An arginine on a helix near the C-terminus marked the binding site on this target, the molybdopterin synthase sulfur carrier subunit from an unclassified Halobacteriales archaeon. The binder was an antibody Fv. All structures and binding outcomes here were computed, not measured.

Target: MERTEQYRGISKRLAADYLENLGGERVDPDGDRVEGDGWAADLSEASANPAGAIELSEVTVTFEGEEAVLSPLIERFDRKAIRAGG

Starting Fv: VH: EVQLVESGGGLVQPGRSLRLSCAASGFTLSSFDMHWVRQAPGKGLEWVSGIDGVAGTTGYADSVKGRFTISRDNAKNSLYLQMNSLRAEDTALYYCAKEPLNFPKSDGFFDVWGQGTMVTVSS VL: DIQMTQSPSSVSASVGDRVTITCRATQGVLNWLAWYQQKPGKAPKLLIYAGTNLQSGVPSRFSGSGSGTDFTLTISSLQPEDFATYYCQQDYSYPLTFGGGTKVEIK

A model of the two together, with the target as the first chain:
């Protein structure tokens, strides 16, 4: 099963670091995919430059795995993303 | 065996600086969320600072923000707290604490603590 | 910042009593709340993690309940070794914060 989530205020590099902190391993040099026991995540980043010089990033993470694995993983990842924003 | 050993405490005058160290053994420190927690004599626990495993994202209590800096040295498997502009209210026993991996186990929170190192800020 | 308000600040109780300690957060923390026990001269010891889960090696007379903003630690039948200070702590967002503590004393 697959779940896609959007995260603002973090970078693709930071998101991949959090996934490694949660037991994943980067499987490509660009950090576009992280794999763990029973799960995987694909990451992409889009930049926005609204009416100013400030670039805001949005990271899309597509999680793959069984629901029983993904639900607690995503909960913990979301907590890490909150720490980055706060 | 997983262990944390703090050092670097002592008696210092207000306005001075001190650097605390926490040597970790039995695990790779940079993979885990690590924290400093302090306890003034006869008082409760106060979280001081934390650093996320891998990512290295840091956080600070409002009372120390701008004066204290948490860091780690992966080669020495050690955590540090640089304490600048020390005040009398920073007097406390300073603990180093570790969180376990957050996944796949549901464990979290501070499961391993050191013995603490005492910092006394007095004229 | 999320503040943790713990009550009571102290309780005087006898061996065998049921003791209940509450912890309230100023904002929701989901289940990211822990309870610690601390005896004089010792580092804190984790008792309950993620609101309700008993840490390995902790006696079953300890239990945690609640979620969101309101949490409770219960000691179902107080034993002599349970006279200590208990702290709640949120691990949801930085800055992490502890409750003010509850000292459980012998009556």
């Amino acid at each position: 099963m697959e779940r896609t989530e959007q995260y603002r205020g973090i970078s693709k590099r930071l998101a991949a670091d959090y996934l490694e902190n949660l037991g994943g391993e980067r499987v490509d040099p660009d950090g576009d995919r992280v794999e763990g026991d029973g799960w995987a995540a694909d990451l992409s980043e889009a930049s926005a430059n609204p009416a100013g010089a400030i670039e805001l990033s949005e990271v899309t993470v597509t999680f793959e795995g069984e629901e029983a694995v993904l639900s607690p993983l995503i909960e913990r990842f979301d907590r890490k993303a909150i720490r980055a924003g706060g | 065996e997983v262990q944390l050993v703090e050092s670097g405490g002592g008696l210092v005058q207000p306005g001075r600086s001190l650097r605390l160290s926490c040597a970790a053994s039995g695990f790779t420190l940079s993979s885990f969320d690590m924290h400093w927690v302090r306890q003034a004599p006869g008082k409760g626990l106060e979280w001081v600072s934390g650093i996320d495993g891998v990512a290295g994202t840091t956080g600070y209590a409002d009372s120390v923000k701008g004066r204290f800096t948490i860091s780690r040295d992966n080669a020495k498997n050690s955590l540090y707290l640089q304490m600048n502009s020390l005040r009398a209210e920073d007097t406390a026993l300073y603990y180093c604490a570790k969180e376990p991996l957050n996944f796949p186990k549901s464990d979290g929170f501070f499961d391993v603590w050191g013995q603490g190192t005492m910092v006394t800020v007095s004229s | 910042d999320i503040q943790m308000t713990q009550s009571p600040s102290s309780v005087s109780a006898s061996v065998g009593d049921r003791v209940t300690i509450t912890c309230r957060a100023t904002q929701g923390v989901l289940n990211w709340l822990a309870w610690y026990q601390q005896k004089p001269g010792k580092a804190p010891k984790l008792l309950i993690y993620a609101g309700t889960n008993l840490q390995s090696g902790v006696p079953s007379r300890f239990s945690g309940s609640g979620s969101g903003t309101d949490f409770t630690l219960t000691i179902s039948s107080l034993q002599p070794e349970d006279f200590a200070t208990y702290y709640c702590q949120q691990d949801y967002s930085y800055p992490l914060t502890f409750g003010g503590g509850t000292k459980v004393e012998i009556k």

Numbering is sequential along each chain. Binder residues carry VH or VL, and all others belong to the target. At the start, VL Asp91 paired with that arginine, Arg83, and with Arg79, while VH Asp33 and VH Asp52 paired with Lys80.

Step 1 was tagged VH G53N/VL L30R; the binder was now predicted to bind more readily. VH Gly53 had only grazed Asn21, whereas the asparagine hydrogen-bonded to Lys80. VL Leu30 had lacked a steady partner, and the arginine formed a salt bridge with Asp78. VH Asp52 traded Lys80 for a hydrogen bond to Tyr18. Either new polar side chain could have helped, and both were carried forward.

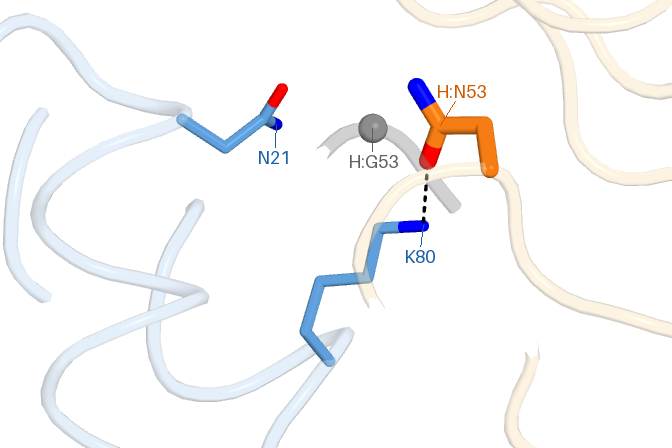
VH G53N beside Asn21 and Lys80, with the old side chain gray, the new one orange and target residues blue. The close-ups each come from a single predicted structure, whose polar contacts are dashed; some don't hold up in repeat predictions, and the text doesn't count them.

In step 2, the VH K105D/VL W32Y variant's predicted affinity seemed about the same as that of the running best. The aspartate replaced a lysine that had brushed Arg76, and sat near the like charge of Glu75. The smaller VL ring kept Arg79 but gave up Asp78 and Ile82. These changes looked unfavorable and did not explain the tie. Neither was kept.

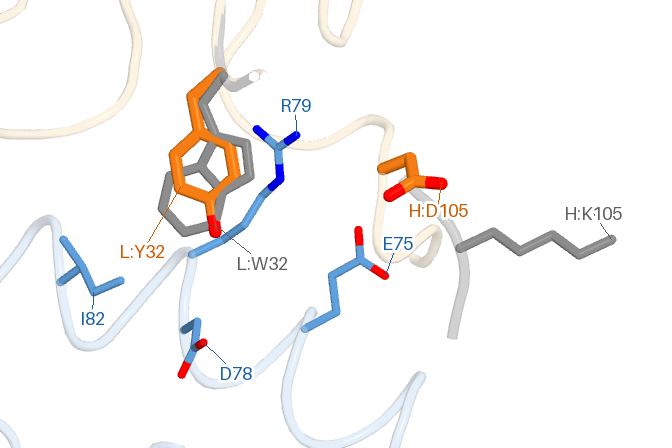
VL W32Y and VH K105D with Glu75, Asp78, Arg79 and Ile82.

In terms of predicted binding, step 3, VH D52E/N102D, improved on the running best. Longer by one methylene, VH Glu52 kept the Tyr18 hydrogen bond and reached both Lys80 and Arg83. VH residue 102 went from skimming Arg76 to hydrogen-bonding with Asn21, and VL Tyr94 gained hydrogen bonds to Arg83. Better reach into the basic patch was a plausible cause, though the substitutions were not separated. Both were kept.

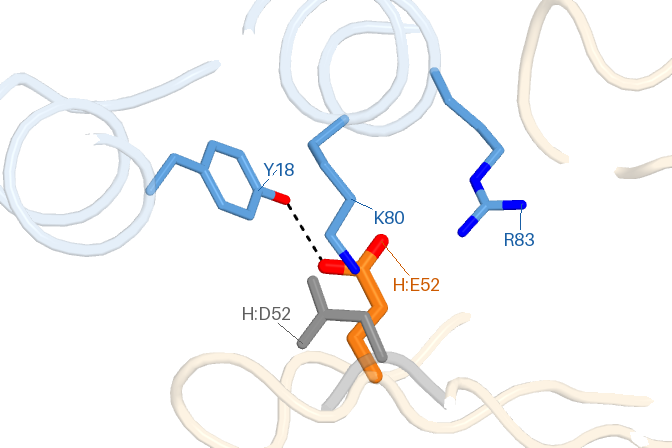
VH D52E with Tyr18, Lys80 and Arg83.

Swapping in VL R30Y/Y94S at step 4 left a far weaker predicted binder. The arginine had paired with Asp78, and the original tyrosine had hydrogen-bonded to Arg83 and rested against it and Ala84. The variant could not be placed reliably on the target, so the lost charge and lost ring remained only suspects.

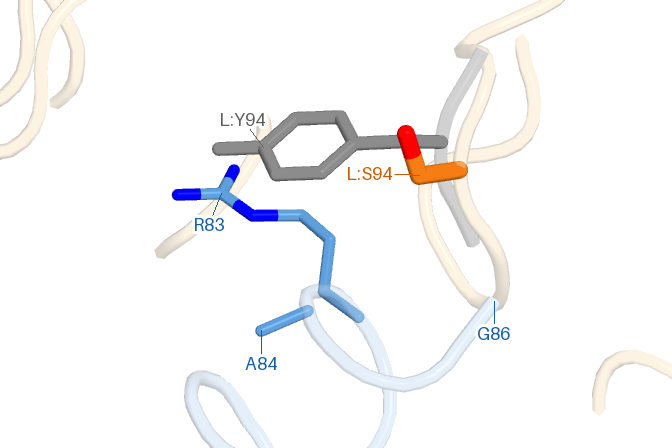
VL Y94S, laid onto the earlier design's pose, with Arg83, Ala84 and Gly86.

Step 5 considered VH D33N/D102Y. Relative to the running best, predicted affinity was sharply lowered. VH Asp33 had bridged Lys80 and Arg83, and VH Asp102 had hydrogen-bonded to Asn21. A neutral amide cannot form those salt bridges, which may have mattered, but no dependable pose emerged to show it.

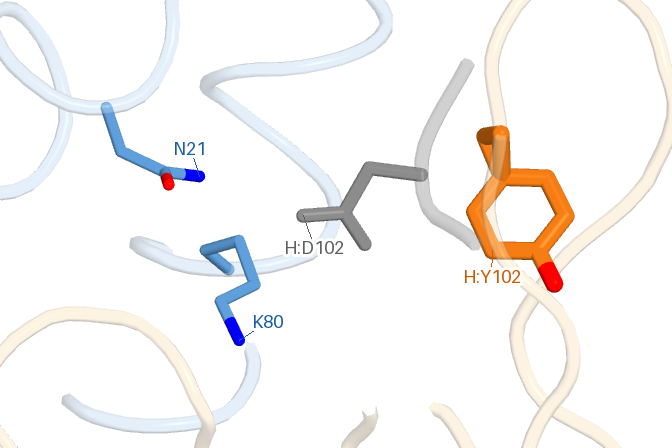
VH D102Y, laid onto the earlier design's pose, with Asn21 and Lys80.

Step 6 was tagged VH D107G/VL Y94T; the binder was now expected to bind less readily. The glycine lost a backbone hydrogen bond to Arg79. The threonine still touched Arg83, but without the tyrosine's hydrogen bonds or Ala84 contact, and VH Glu52 let go of Tyr18 and Arg83. A looser hold around Arg83 was the likely cost, and the pair was dropped.

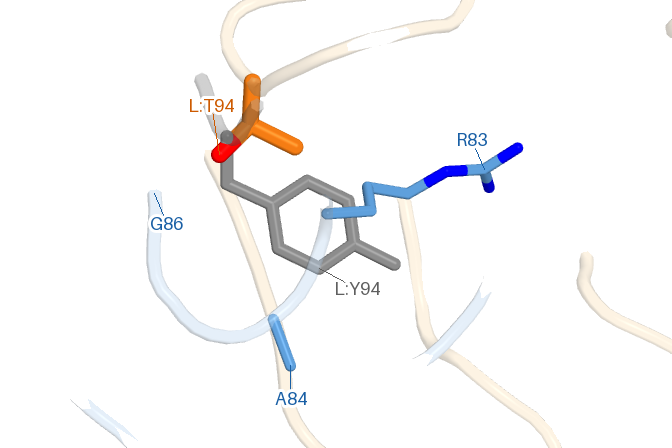
VL Y94T with Arg83, Ala84 and Gly86.

At step 7, the VH F103V/VL R30Q variant's computed affinity appeared far lower than that of the running best. The phenylalanine had lain against Arg76, and the arginine had paired with Asp78. Valine offers less surface and glutamine no charge, but without a trustworthy pose the damage could not be traced.

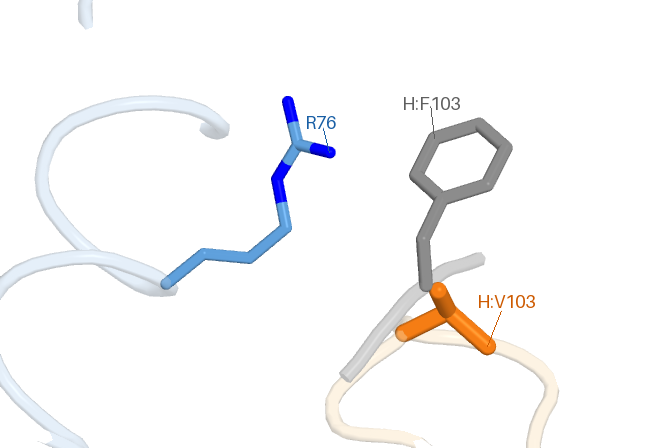
VH F103V, laid onto the earlier design's pose, with Arg76.

For modelled binding, step 8, VH P100R/K105E, was an improvement over the running best. Neither position held a steady target contact before or after. Nearby, VH Asp107 gained a salt bridge with Arg76, while VH Asp102 lost its bond to Asn21. The benefit was presumably indirect, through the shape or charge distribution of CDR-H3. Both substitutions joined the running best.

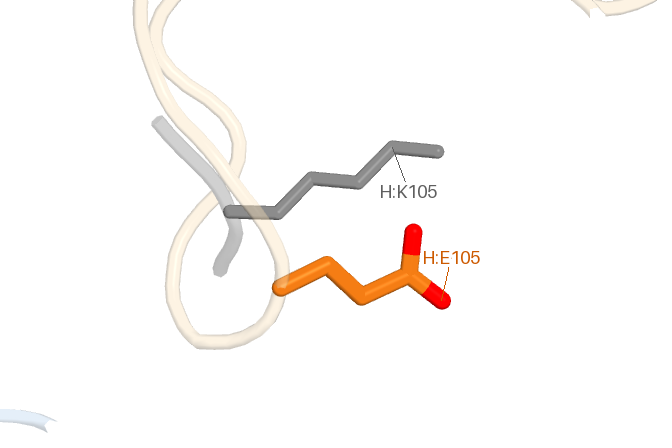
VH K105E, with no target residue close enough to be drawn.

Swapping in VH L101F/VL W32D at step 9 gave a much weaker binder in the model. The phenylalanine settled against Asn21 and Leu22, where leucine had just grazed Arg76. The aspartate paired with Arg79 but gave up the tryptophan's cover of Asp78 and Ile82. The salt bridges from VL Arg30 to Asp78 and VH Glu52 to Arg83 also disappeared, and the new contacts apparently could not compensate.

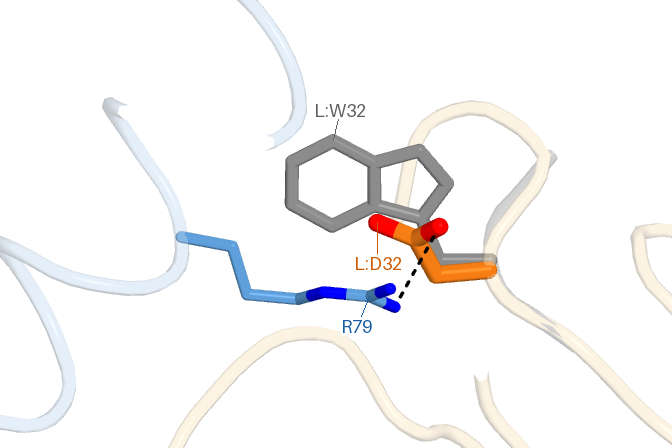
VL W32D with Arg79, the old binder laid onto the new pose.

Step 10 considered VH E52D/VL Y92S. Predicted affinity fell far below that of the running best. The shorter acid kept Tyr18 but reached neither Lys80 nor Arg83, mirroring step 3. Serine scarcely met Ile82, where the tyrosine had packed, and VL Tyr94 lost its hydrogen bond to Arg83. Either shortened side chain could have contributed.

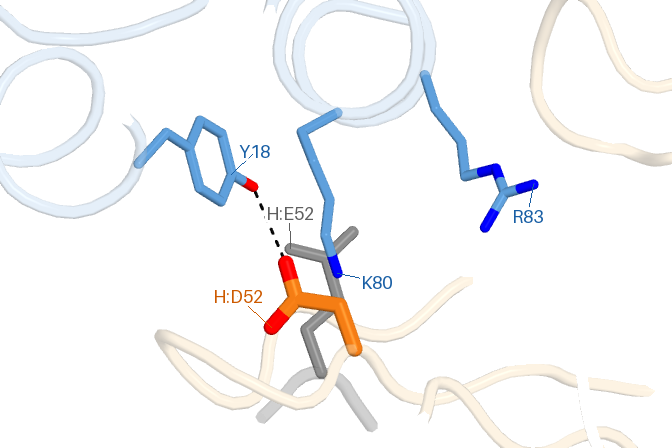
VH E52D with Tyr18, Lys80 and Arg83.

Step 11 was tagged VH V54I/VL L96D; the binder was predicted to bind far less readily. Isoleucine kept the valine's contacts with Tyr18 and Asn21 but not Asp17. VL Leu96 had rested on Arg83, and the aspartate hardly touched it despite the opposite charge. Arg83 also lost its bonds to VH Glu52 and VL Tyr94, suggesting that another acid here may have disturbed the existing arrangement.

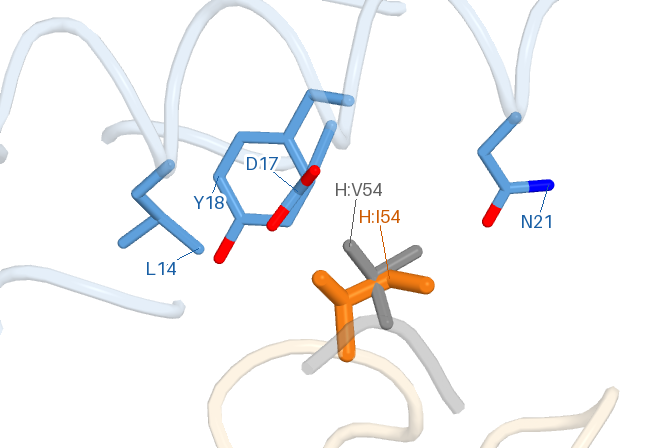
VH V54I with Leu14, Asp17, Tyr18 and Asn21.

In step 12, the VL D91G/Y92F variant's modelled affinity seemed much lower than that of the running best. Phenylalanine packed against Ile82 as tyrosine had, but glycine surrendered the salt bridges to Arg79 and Arg83, and CDR-H3 contacts around Arg76 were reshuffled. The missing carboxylate was the likelier cause, although it was not tested alone.

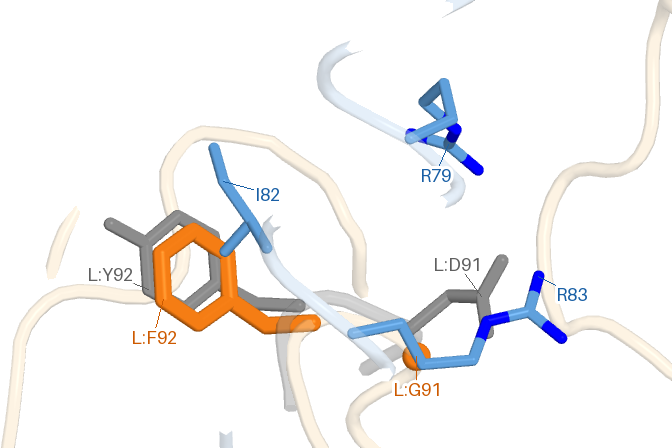
VL Y92F and VL D91G with Arg79, Ile82 and Arg83.

In terms of predicted binding, step 13, VL Y94M/L96V, was a large setback. Methionine stayed against Arg83 but lacked the tyrosine's hydrogen bond and Ala84 contact, while valine fell short of the arginine that leucine had touched. VH Glu52 lost Arg83 too. That arginine seemed to need a close fit as well as opposing charge.

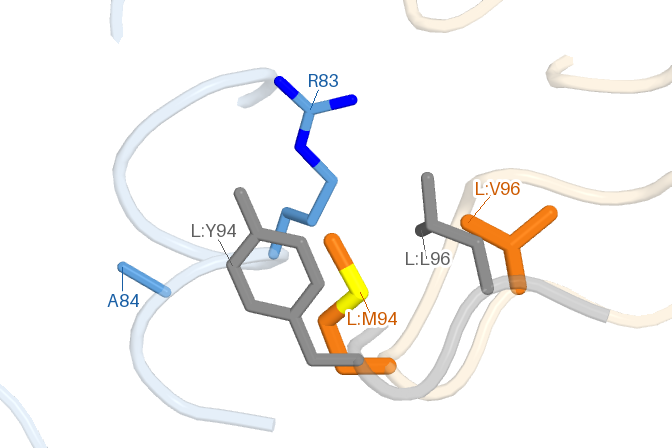
VL Y94M and VL L96V with Arg83 and Ala84.

Swapping in VH D33E/VL S93L at step 14 left the binder far weaker by prediction. The glutamate retained the aspartate's bridges to Lys80 and Arg83, and leucine added Ile82 to the serine's Gly86 contact. However, VH Glu52 lost both its salt bridges, perhaps because the lengthened acid competed for the same partners.

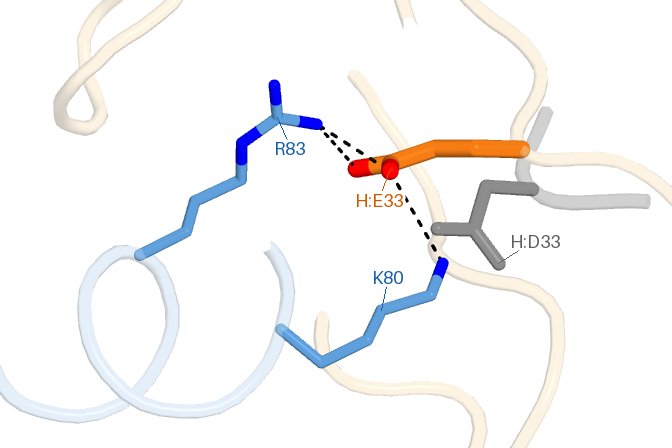
VH D33E with Lys80 and Arg83.

Step 15 considered VH D33E/F103E. Relative to the running best, computed affinity was greatly lowered. VH Glu33 again held both basic residues, and VH Glu52 again lost Lys80. At VH position 103, glutamate only brushed Arg76, on which the ring had lain. The repeat supported competition between the acids, though the lost ring could also have counted.

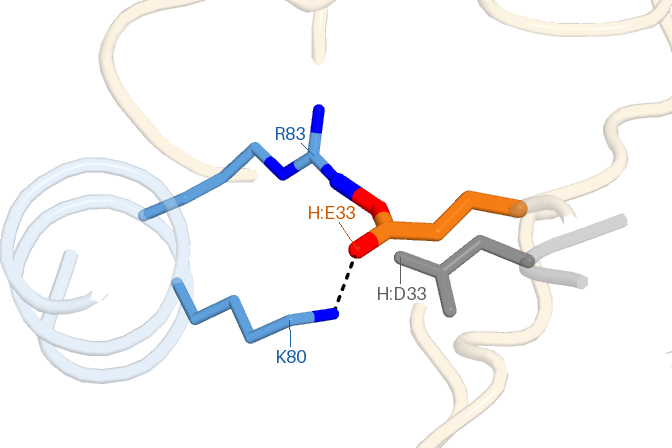
VH D33E beside Lys80 and Arg83.

Step 16 was tagged VH T57W/VL Y94E; the binder was expected to bind much less readily. Tryptophan packed against Leu14 and Ala84, where threonine had made only glancing contacts. The glutamate lay along Arg83 with a hydrogen bond between backbones, but formed no salt bridge and lost the tyrosine's Ala84 contact. Losing the tyrosine fitted earlier results, but the contacts did not explain so large a drop.

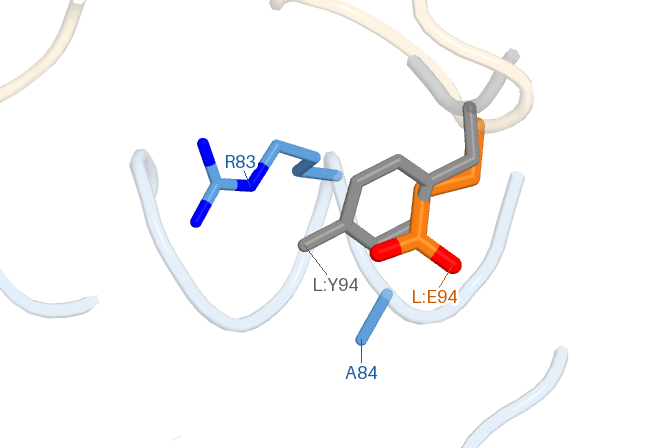
VL Y94E with Arg83 and Ala84.

At step 17, the VH F103L/VL Y92W variant's predicted affinity appeared lower than that of the running best, and the pose shifted. Leucine met Leu22 and Gly23 instead of Arg76. Tryptophan left Ile82 for Glu75 and Arg79, adding a backbone hydrogen bond to Arg83. VH Asp33 and VH Glu52 both lost Arg83, which probably outweighed the new contacts.

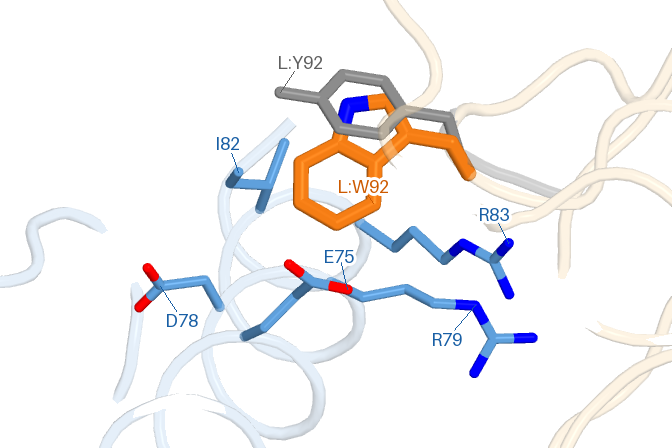
VL Y92W with Glu75, Asp78, Arg79, Ile82 and Arg83, the old binder laid onto the new pose.

For predicted binding, step 18, VH T57I/VL N31S, was neither a clear gain nor a loss. Isoleucine turned a glancing touch of Leu14 into packing, and VL position 31 had no steady contact either way. VH Asn53 gained a hydrogen bond to Asn21 while VL Leu96 slipped off Arg83, changes that may have cancelled. The running best stood.

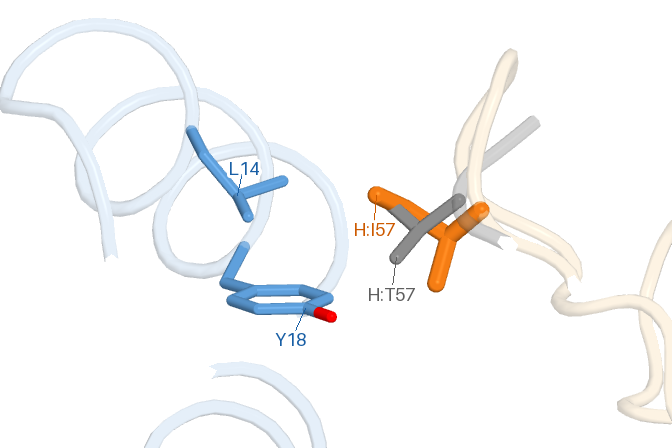
VH T57I with Leu14 and Tyr18.

The best design overall came from step 8. It carried VH D52E/G53N/P100R/N102D/K105E and VL L30R, had a confidently modelled interface, and was predicted to bind far better than the start.

Final Fv: VH: EVQLVESGGGLVQPGRSLRLSCAASGFTLSSFDMHWVRQAPGKGLEWVSGIENVAGTTGYADSVKGRFTISRDNAKNSLYLQMNSLRAEDTALYYCAKERLDFPESDGFFDVWGQGTMVTVSS VL: DIQMTQSPSSVSASVGDRVTITCRATQGVRNWLAWYQQKPGKAPKLLIYAGTNLQSGVPSRFSGSGSGTDFTLTISSLQPEDFATYYCQQDYSYPLTFGGGTKVEIK

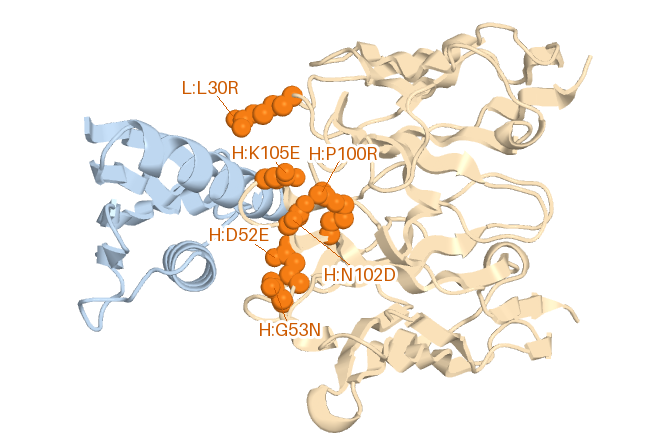
The whole final complex, with the target pale blue, the binder pale orange and side chains that differ from the start as orange spheres.

The predictions favored a binder that met the target's basic helix with well-placed acids: VH Asp33 and the longer VH Glu52 on Lys80 and Arg83, VH Glu99 on Arg83, VL Asp91 on Arg79 and Arg83, and VH Asp107 on Arg76. VH Asn53 added a hydrogen bond to Lys80, and the positive VL Arg30 answered Asp78. Around these charges they favored aromatic and nonpolar packing, with VL Tyr94 and VL Leu96 against Arg83, VL Trp32 and VL Tyr92 over Ile82, VH Phe103 on Arg76, and VH Val54 on the helix bearing Tyr18.

Because substitutions came in pairs, each single-position preference remained an inference. With that limit, the predictions argued against neutralizing or lengthening VH Asp33, shortening VH Glu52, removing VL Asp91 or VL Arg30, and replacing VL Tyr94. They also argued against trading packing residues for more acids: although the site was basic, every variant with an acid at VL 32, VL 94, VL 96 or VH 103 was predicted to bind far worse.